# Fitting a minibinder to the surface of the toxin RelE

The binder covers a surface of RelE, an addiction module toxin from Rhodospirillales, where two helical stretches lie beside a strand and a loop. Alanines and larger nonpolar side chains share this surface with lysines, glutamates and an arginine.

Target sequence: MDEAPHTVVETKAFMAESRRCMTEDERFAAISMIAADPQCGPRIEGGGGIRKVRFGIGGRGKRGGVRIVYYYHHAEVPVFLLTVFAKNEKSDLGRVELAALAKIATKLAENYGGAK

Starting minibinder, 84 residues: QPYPYFGGPTFEDVEEGIKNAKSLEELVIAGYFSYTMDEKERKELRKLAIKKLKEMKTEKDKIISIVNFLFGLLDEETKKLINQ

A model of the two together, with the target as the first chain:
Amino acid sequence: MDEAPHTVVETKAFMAESRRCMTEDERFAAISMIAADPQCGPRIEGGGGIRKVRFGIGGRGKRGGVRIVYYYHHAEVPVFLLTVFAKNEKSDLGRVELAALAKIATKLAENYGGAK
Amino acid sequence: QPYPYFGGPTFEDVEEGIKNAKSLEELVIAGYFSYTMDEKERKELRKLAIKKLKEMKTEKDKIISIVNFLFGLLDEETKKLINQ
């Protein structure tokens, strides 16, 4: 087992949305969960490495929580947290949103660690 | 231009990206960066995005999905604007 957690990078969109629906402690716990196991959320079909995972808030477990949308490709590139939403806001991303997120995530990964 | 690594786009960059979008995908990419804007600016960008989506003859369900994705939970005023 890999003992070291993976690098997780928060986008500004994720930071903004998490303030609406998560405490700081909940946000940190969610980041830690994904860092320990980037494959914890299943890949979204057609999303090009975009994953969605449920995270419990307020002690209610996964059913009462948020859905975190993130990008993971492989260990050499950080996980990118792209957005988060409460379960009662919408159930899934549409195809257009997924395509847009995939392009955004690819650009983030390409630019990681380099000055351009 | 890589927006996230150079201080992000300005309000004018996002506004122009939405106005000039030639596809729904382009509009969503441009609007994703609205999260770097203040509440006043986000309100203006939301109205602009809805106007543009209507001009593009976008199906109402897709307008709702895209606006919810970009700007969060829709208030009643926004729902009415979309449904007009």

All structures and binding outcomes here are computed predictions, not measurements.

At the start, binder helix 2 runs from Leu24, on target Val96, to Thr36, on target Lys12, while binder helix 4 meets target Leu93, Glu97 and Leu101. Each trial alters the reference, meaning the best design so far, and its changes carry forward only if it ranks higher.

## Aromatic side chains on helices 2 and 4

Trial 1 combines Phe6→Leu, Tyr32→Glu and Tyr35→Phe, and is predicted to be severely damaging. No reliable bound arrangement emerges. In the reference, binder Tyr32 lies against target Ala13, Leu101 and Ile104, and hydrogen-bonds to Thr11 and the Leu82 backbone. Burying a carboxylate there is a likely problem, although binder position 35 also loses its hydroxyl.

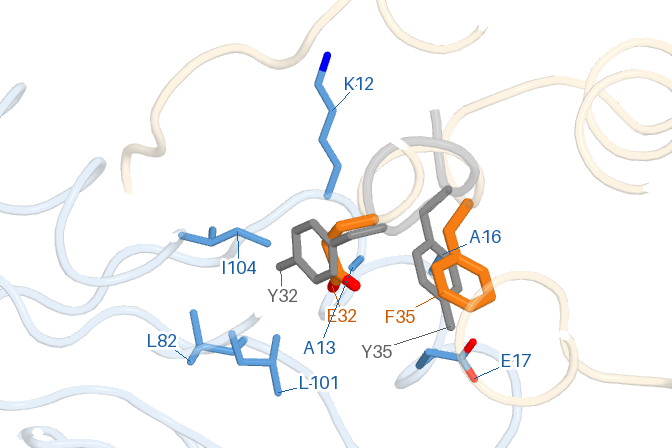
Tyr32→Glu and Tyr35→Phe, with old side chains in gray, new ones in orange, and target residues including Ala13, Glu17 and Leu101 in blue. Here and below, any dashes link polar atoms that lie close in one sampled model; a bond that most other predictions lack is treated as absent in the text.

Trial 2, Phe6→Leu with Phe69→Arg, ranks lower. Binder Phe69 rests on target Leu93, Glu97 and Leu101, whereas the arginine only grazes Val96 and the binder docks differently. Binder Leu6, in the N-terminal loop, makes only faint contacts, so lost packing on helix 4 seems the likelier cause.

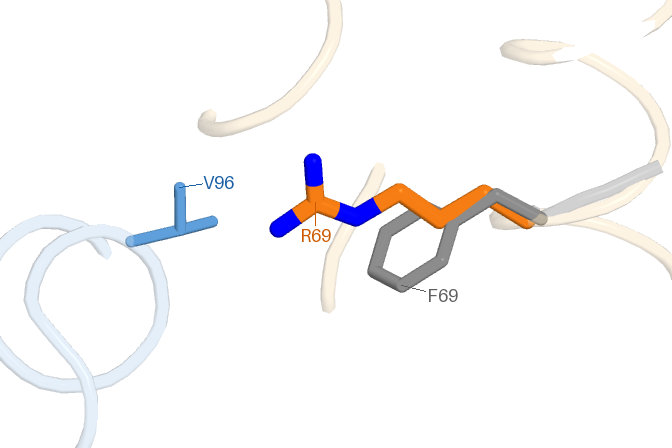
Phe69→Arg near target Val96, with the old binder overlaid on the new pose.

With Tyr35→Leu and Phe69→Leu, trial 3 is predicted to bind far more weakly. Binder Tyr35 covers target Ala13, Ala16 and Glu17, hydrogen-bonding to the glutamate, but leucine keeps only Ala13. Binder Leu69 exchanges target Leu93 for Thr83, and the binder shifts. Two rings are removed together, so their effects cannot be separated.

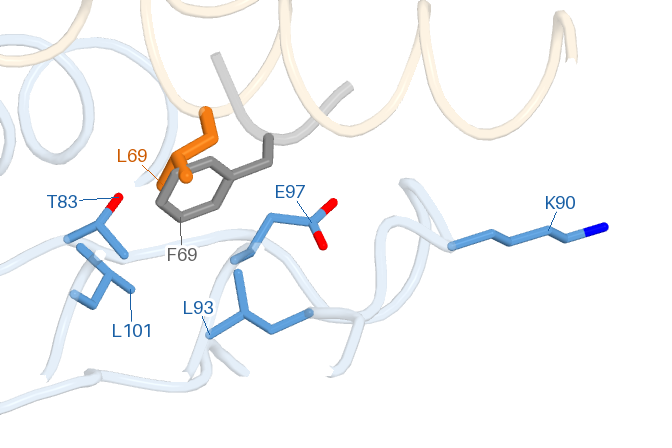
Phe69→Leu among target Thr83, Leu93, Glu97 and Leu101.

In trial 4, Pro2→Gln, Glu25→Val and Tyr32→Trp are predicted to be tolerated, with no gain. Binder Trp32 loses the tyrosine's hydrogen bonds but still covers target Ala13, Leu101 and Ile104, suggesting that aromatic packing matters most here. Binder Val25 gives up a salt bridge to target Lys103 and adds contact with Val96.

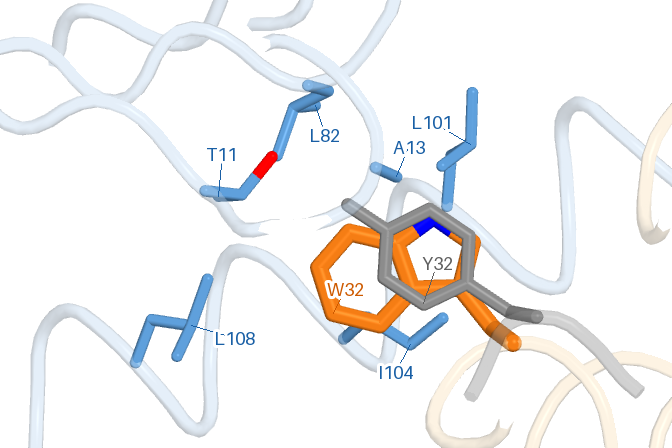
Tyr32→Trp with target Thr11, Ala13, Leu101 and Ile104.

## The ends of helix 2 and their surroundings

Trial 5 introduces Tyr3→Phe and Thr36→Gln and ranks higher, so both enter the reference. Binder position 3, in the N-terminal loop, has no lasting target contact with either ring, and position 36 lies against target Lys12 before and after. A longer polar side chain may suit the flexible lysine, but the contacts do not explain the gain.

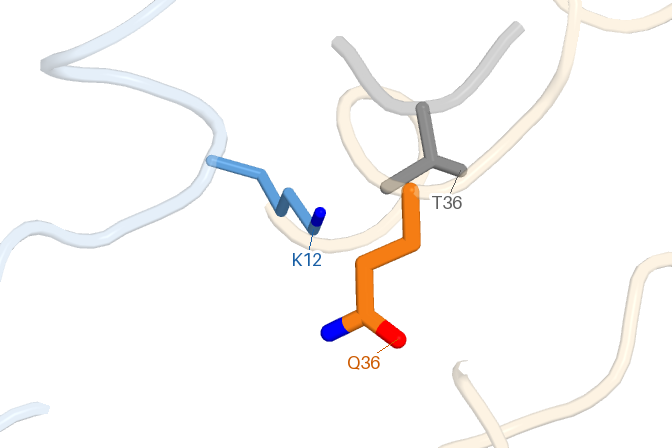
Thr36→Gln beside target Lys12.

Leu24→Met, Phe69→Leu and Phe71→Met make up trial 6, which is computed to be strongly unfavorable. Binder Met24 only skims target Val96, where leucine packed, and binder Leu69 loses target Leu93. On helix 4, Met71 just reaches target Glu17. A new salt bridge from binder Lys62 to target Glu97 apparently cannot offset the thinner nonpolar packing.

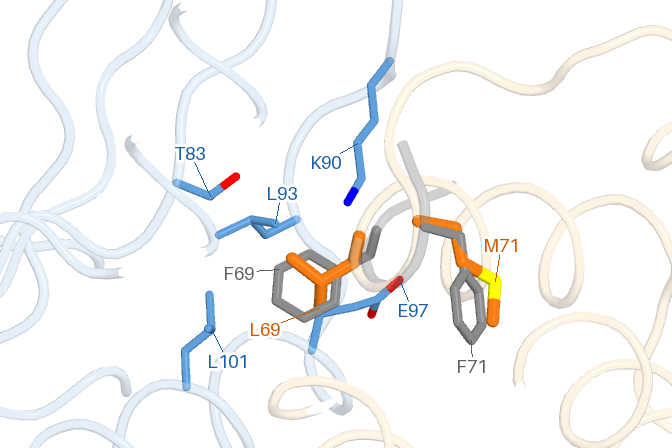
Phe69→Leu and Phe71→Met, with target Lys90, Leu93, Glu97 and Leu101.

Trial 7 makes Glu25→Ile, Tyr35→Val and Gly72→Asp, and ranks far lower. The binder shifts, its Ile25 cannot form the salt bridge to target Lys103, and its short Val35 reaches only target Ala13. Binder Asp72, in the loop after helix 4, pairs with target Arg20 but also approaches Glu17, whose like charge may cancel the benefit.

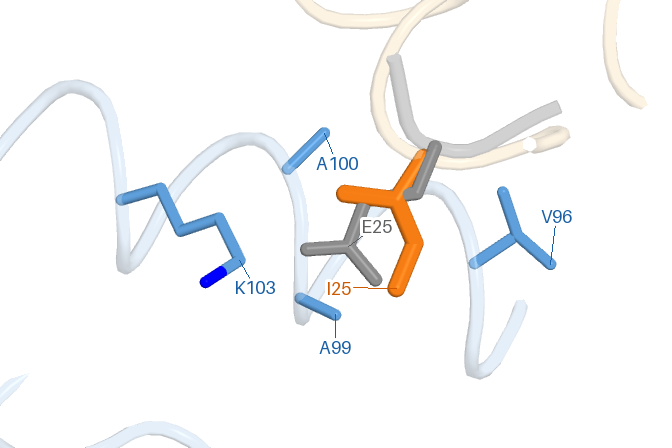
Glu25→Ile beside target Ala99, Ala100 and Lys103.

For trial 8, Gln36→Ser and Phe71→Leu give a design predicted to bind more weakly. The small serine retains little of the glutamine's contact with target Lys12. Binder Leu71 brushes target Glu17 and Arg20, where phenylalanine had no persistent contact. Either change could be responsible.

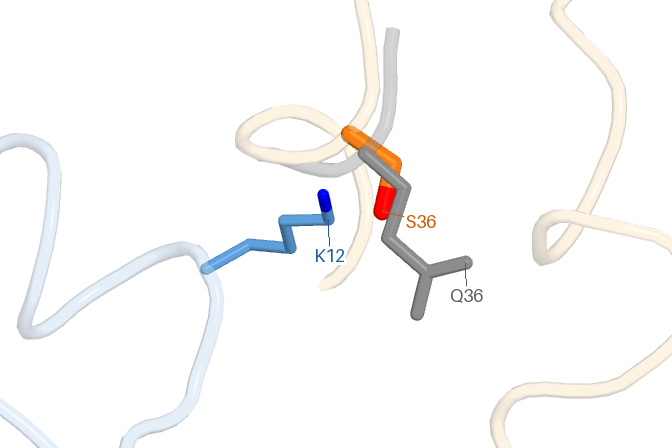
Gln36→Ser next to target Lys12.

Trial 9, with Gln1→Glu, Glu25→Lys and Gln36→His, ranks about level with the reference. Binder His36 keeps contact with target Lys12, and position 1 stays off the interface. Binder Lys25 loses target Lys103 but remains on Ala99 and Ala100. Tolerance of this charge reversal suggests that the salt bridge is dispensable.

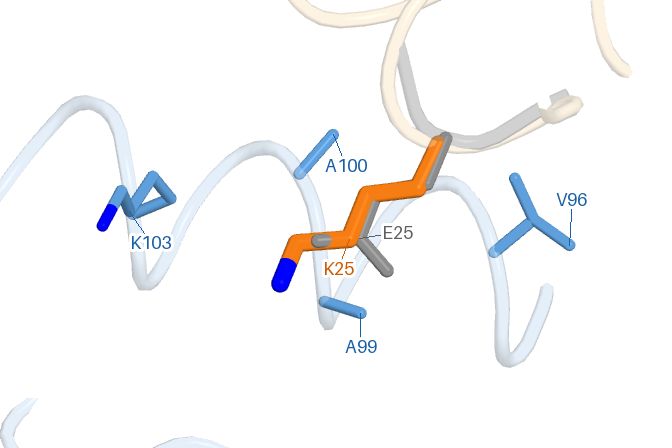
Glu25→Lys with target Ala99, Ala100 and Lys103.

Phe33→Trp and Phe71→Leu, in trial 10, are computed to be unfavorable. On helix 2, the larger ring keeps target Ile104 and adds Leu108, while binder Leu71 grazes target Glu17. These contacts do not account for the loss. Phe71→Leu is shared with trial 8, so the phenylalanine may support the binder's own structure.

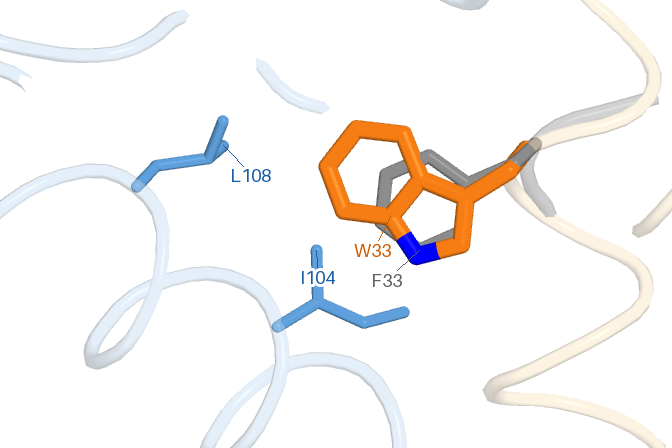
Phe33→Trp against target Ile104 and Leu108.

## Along the binding face of helix 2

Trial 11 pairs Glu25→Met with Tyr35→Met and is predicted to be tolerated, leaving the reference in place. Binder Met25 keeps only target Ala100. Binder Met35 spans target Ala13 and Glu17 and makes a backbone hydrogen bond to Arg20, which binder Met37 and Arg42 now also engage. These additions may compensate for the lost hydrogen bond to target Glu17.

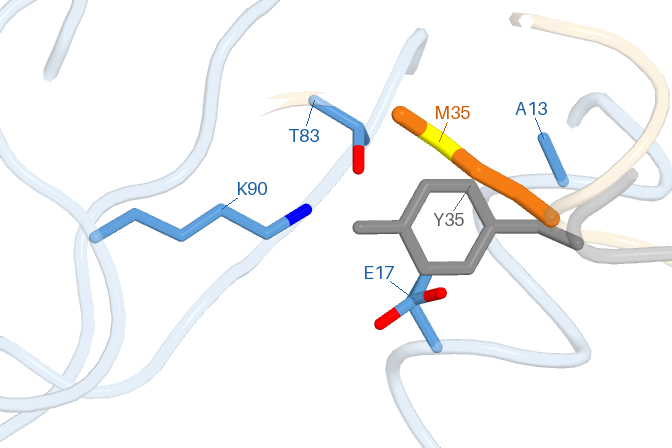
Tyr35→Met with target Ala13, Glu17, Thr83 and Lys90, the old binder overlaid on the new pose.

With Tyr35→Leu, Ile66→Tyr and Leu73→Phe, trial 12 ranks far lower. Binder Leu35 touches target Ala13 and Glu17 but loses Lys12, Ala16 and the hydrogen bond. The new rings offer little: Tyr66 on helix 4 hardly reaches target Glu17, and Phe73 in the following loop finds no stable partner. The binder shifts, and its Glu25 and Ile29 lose packing against target Ala99 and Lys103, respectively.

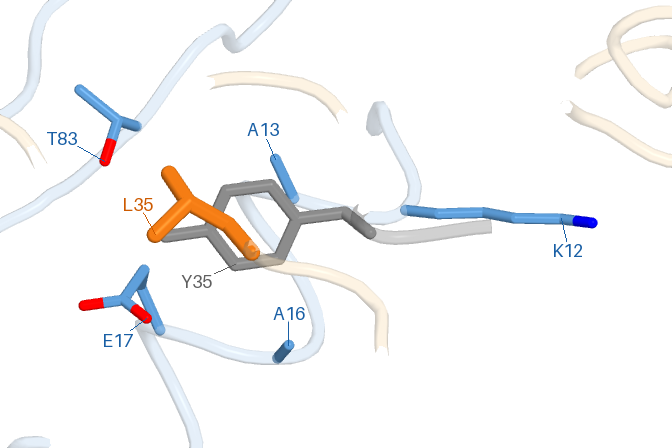
Tyr35→Leu among target Lys12, Ala13, Ala16 and Glu17.

Trial 13 brings Leu24→Tyr, Glu25→Ser and Gln36→Arg, together predicted to be very damaging. The binder cannot be placed with confidence, so the new contacts are unknown. Tyrosine might crowd target Val96, serine may be too short to cover Ala99 and Ala100, and arginine could repel Lys12.

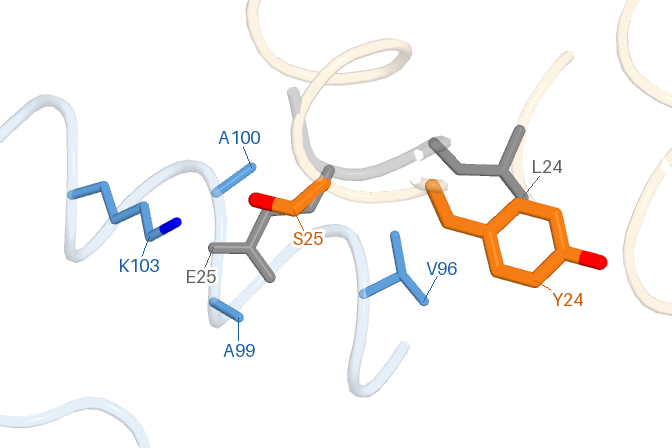
Glu25→Ser and Leu24→Tyr, with target Val96, Ala99, Ala100 and Lys103.

In trial 14, Val28→Tyr, Tyr32→Arg and Tyr35→Phe are computed to be highly unfavorable. Again there is no dependable complex. Binder Val28 sits against target Ala100, where a ring may not fit, and Arg32 would bring charge to target Leu101 and Ile104. As in trial 1, the effect of Tyr35→Phe cannot be isolated.

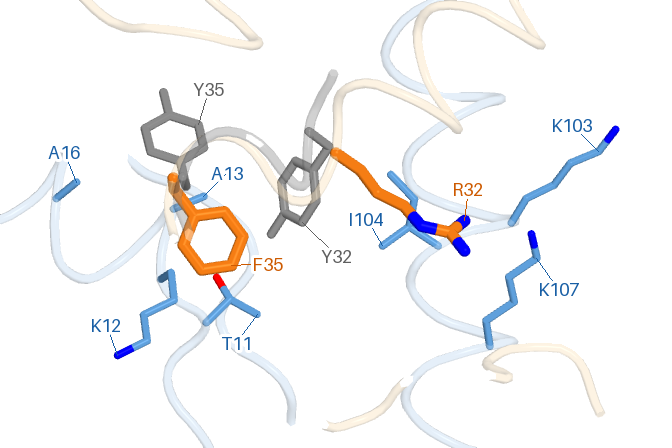
Tyr35→Phe and Tyr32→Arg laid onto the earlier pose, with target Thr11, Ala13, Ala16 and Ile104.

Trial 15, Glu25→Phe with Arg42→Met, is predicted to bind much more weakly. Binder Phe25 still covers target Ala99, Ala100 and Lys103, without the salt bridge, and position 42 on helix 3 has no lasting target contact either way. However, the binder moves, parting its Tyr35 from target Glu17 and its Gln36 from target Lys12. The ring may tilt helix 2, or the loss of arginine may alter the binder internally.

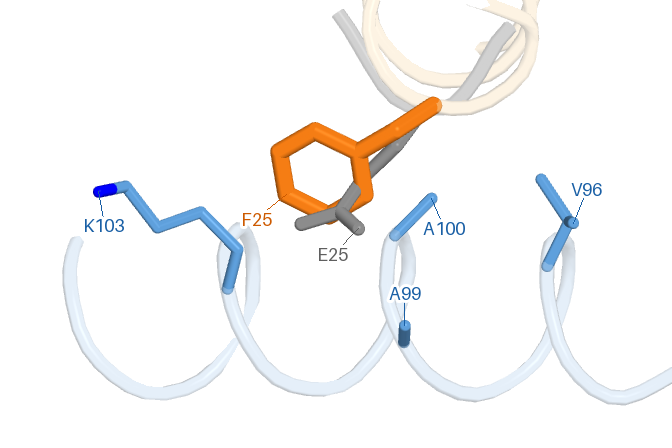
Glu25→Phe beside target Val96, Ala99, Ala100 and Lys103.

Gln1→Gly, Tyr32→Trp and Gln36→Ser leave trial 16 ranking about the same. Binder Trp32 again covers target Thr11, Ala13, Leu101 and Ile104, while binder Ser36 scarcely meets target Lys12. That serine is tolerated in this company points toward Phe71→Leu as the cost in trial 8, without proving it.

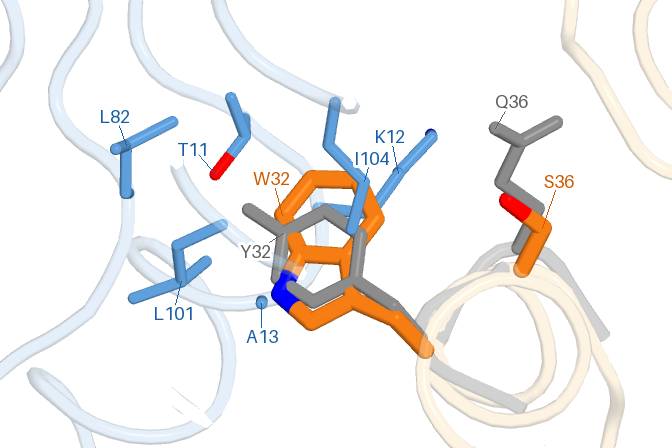
Tyr32→Trp and Gln36→Ser, with target Lys12, Ala13, Leu101 and Ile104.

## Helix 4 and the following loop

Trial 17 joins Ile66→Arg to Gly72→Lys and ranks far lower. Binder Arg66 gains packing on target Val96 and a salt bridge to Glu97, but binder Ser65 loses its hydrogen bond to that glutamate. Binder Lys72 lies against target Glu17 and the like-charged Arg20. The lost bond and the cost of confining charged groups may outweigh the added contact.

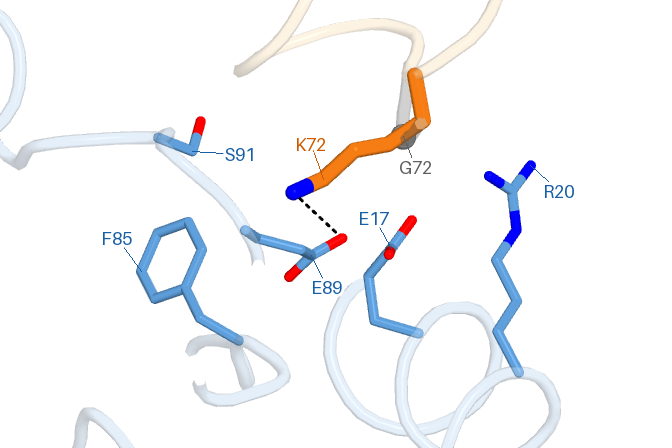
Gly72→Lys near target Glu17, Arg20 and Phe85.

Trial 18 combines Asn68→Phe, Phe69→Leu and Leu73→Pro, is predicted to be advantageous, and becomes the reference. Where binder Asn68 only brushed target Glu89, the ring lies against Phe85, Glu89 and Lys90. Binder Leu69 trades target Leu93 and Leu101 for Thr83 while keeping Glu97. Binder Pro73 settles on target Arg20, and binder Ser65 gains hydrogen bonds to target Lys90. The new aromatic packing is a plausible contributor, but the gain belongs to the combination.

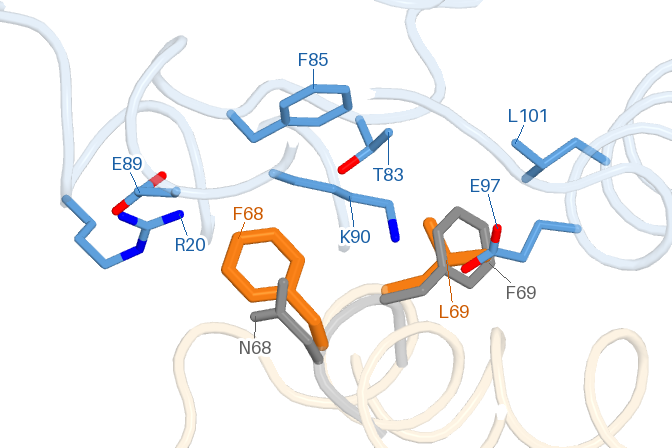
Phe69→Leu and Asn68→Phe among target Thr83, Phe85, Glu89, Lys90 and Glu97.

## The whole interface

The best design is that of trial 18, carrying Tyr3→Phe, Thr36→Gln, Asn68→Phe, Phe69→Leu and Leu73→Pro. It ranks far higher than the start, and its interface is predicted with confidence.

Final sequence: QPFPYFGGPTFEDVEEGIKNAKSLEELVIAGYFSYQMDEKERKELRKLAIKKLKEMKTEKDKIISIVFLLFGPLDEETKKLINQ

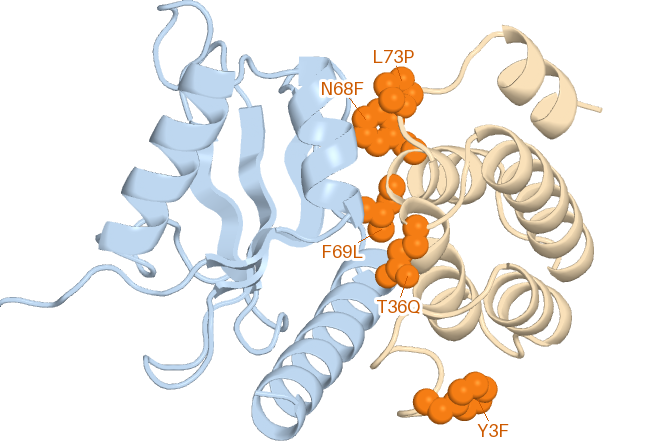
The final complex, with the target in pale blue, the binder in pale orange, and side chains that differ from the start as orange spheres.

The predictions favor a largely nonpolar face on binder helix 2, with Leu24, Val28, Ile29 and Phe33 following target Val96, Ala100 and Ile104. Binder position 32 suits a large aromatic, either tyrosine or tryptophan. Position 35 suits tyrosine reaching target Glu17, with methionine tolerated in one combination. The edges are more permissive: designs with valine, lysine or methionine at binder position 25, or histidine or serine in place of Gln36, can hold their rank.

Around binder helix 4, the predictions favor Ser65 hydrogen-bonding to target Lys90 and Glu97, together with binder Phe68, Leu69 and Pro73 as a set. Leu69 also appears in two designs that rank far lower, so it should not be assumed to help alone.

On the binder, the predictions argue against charge at position 32 or 72, leucine or valine at 35, arginine at 69, bulkier residues at 66, and replacing Leu24 or Phe71. Each of these cautions is inferred from changes made in combination.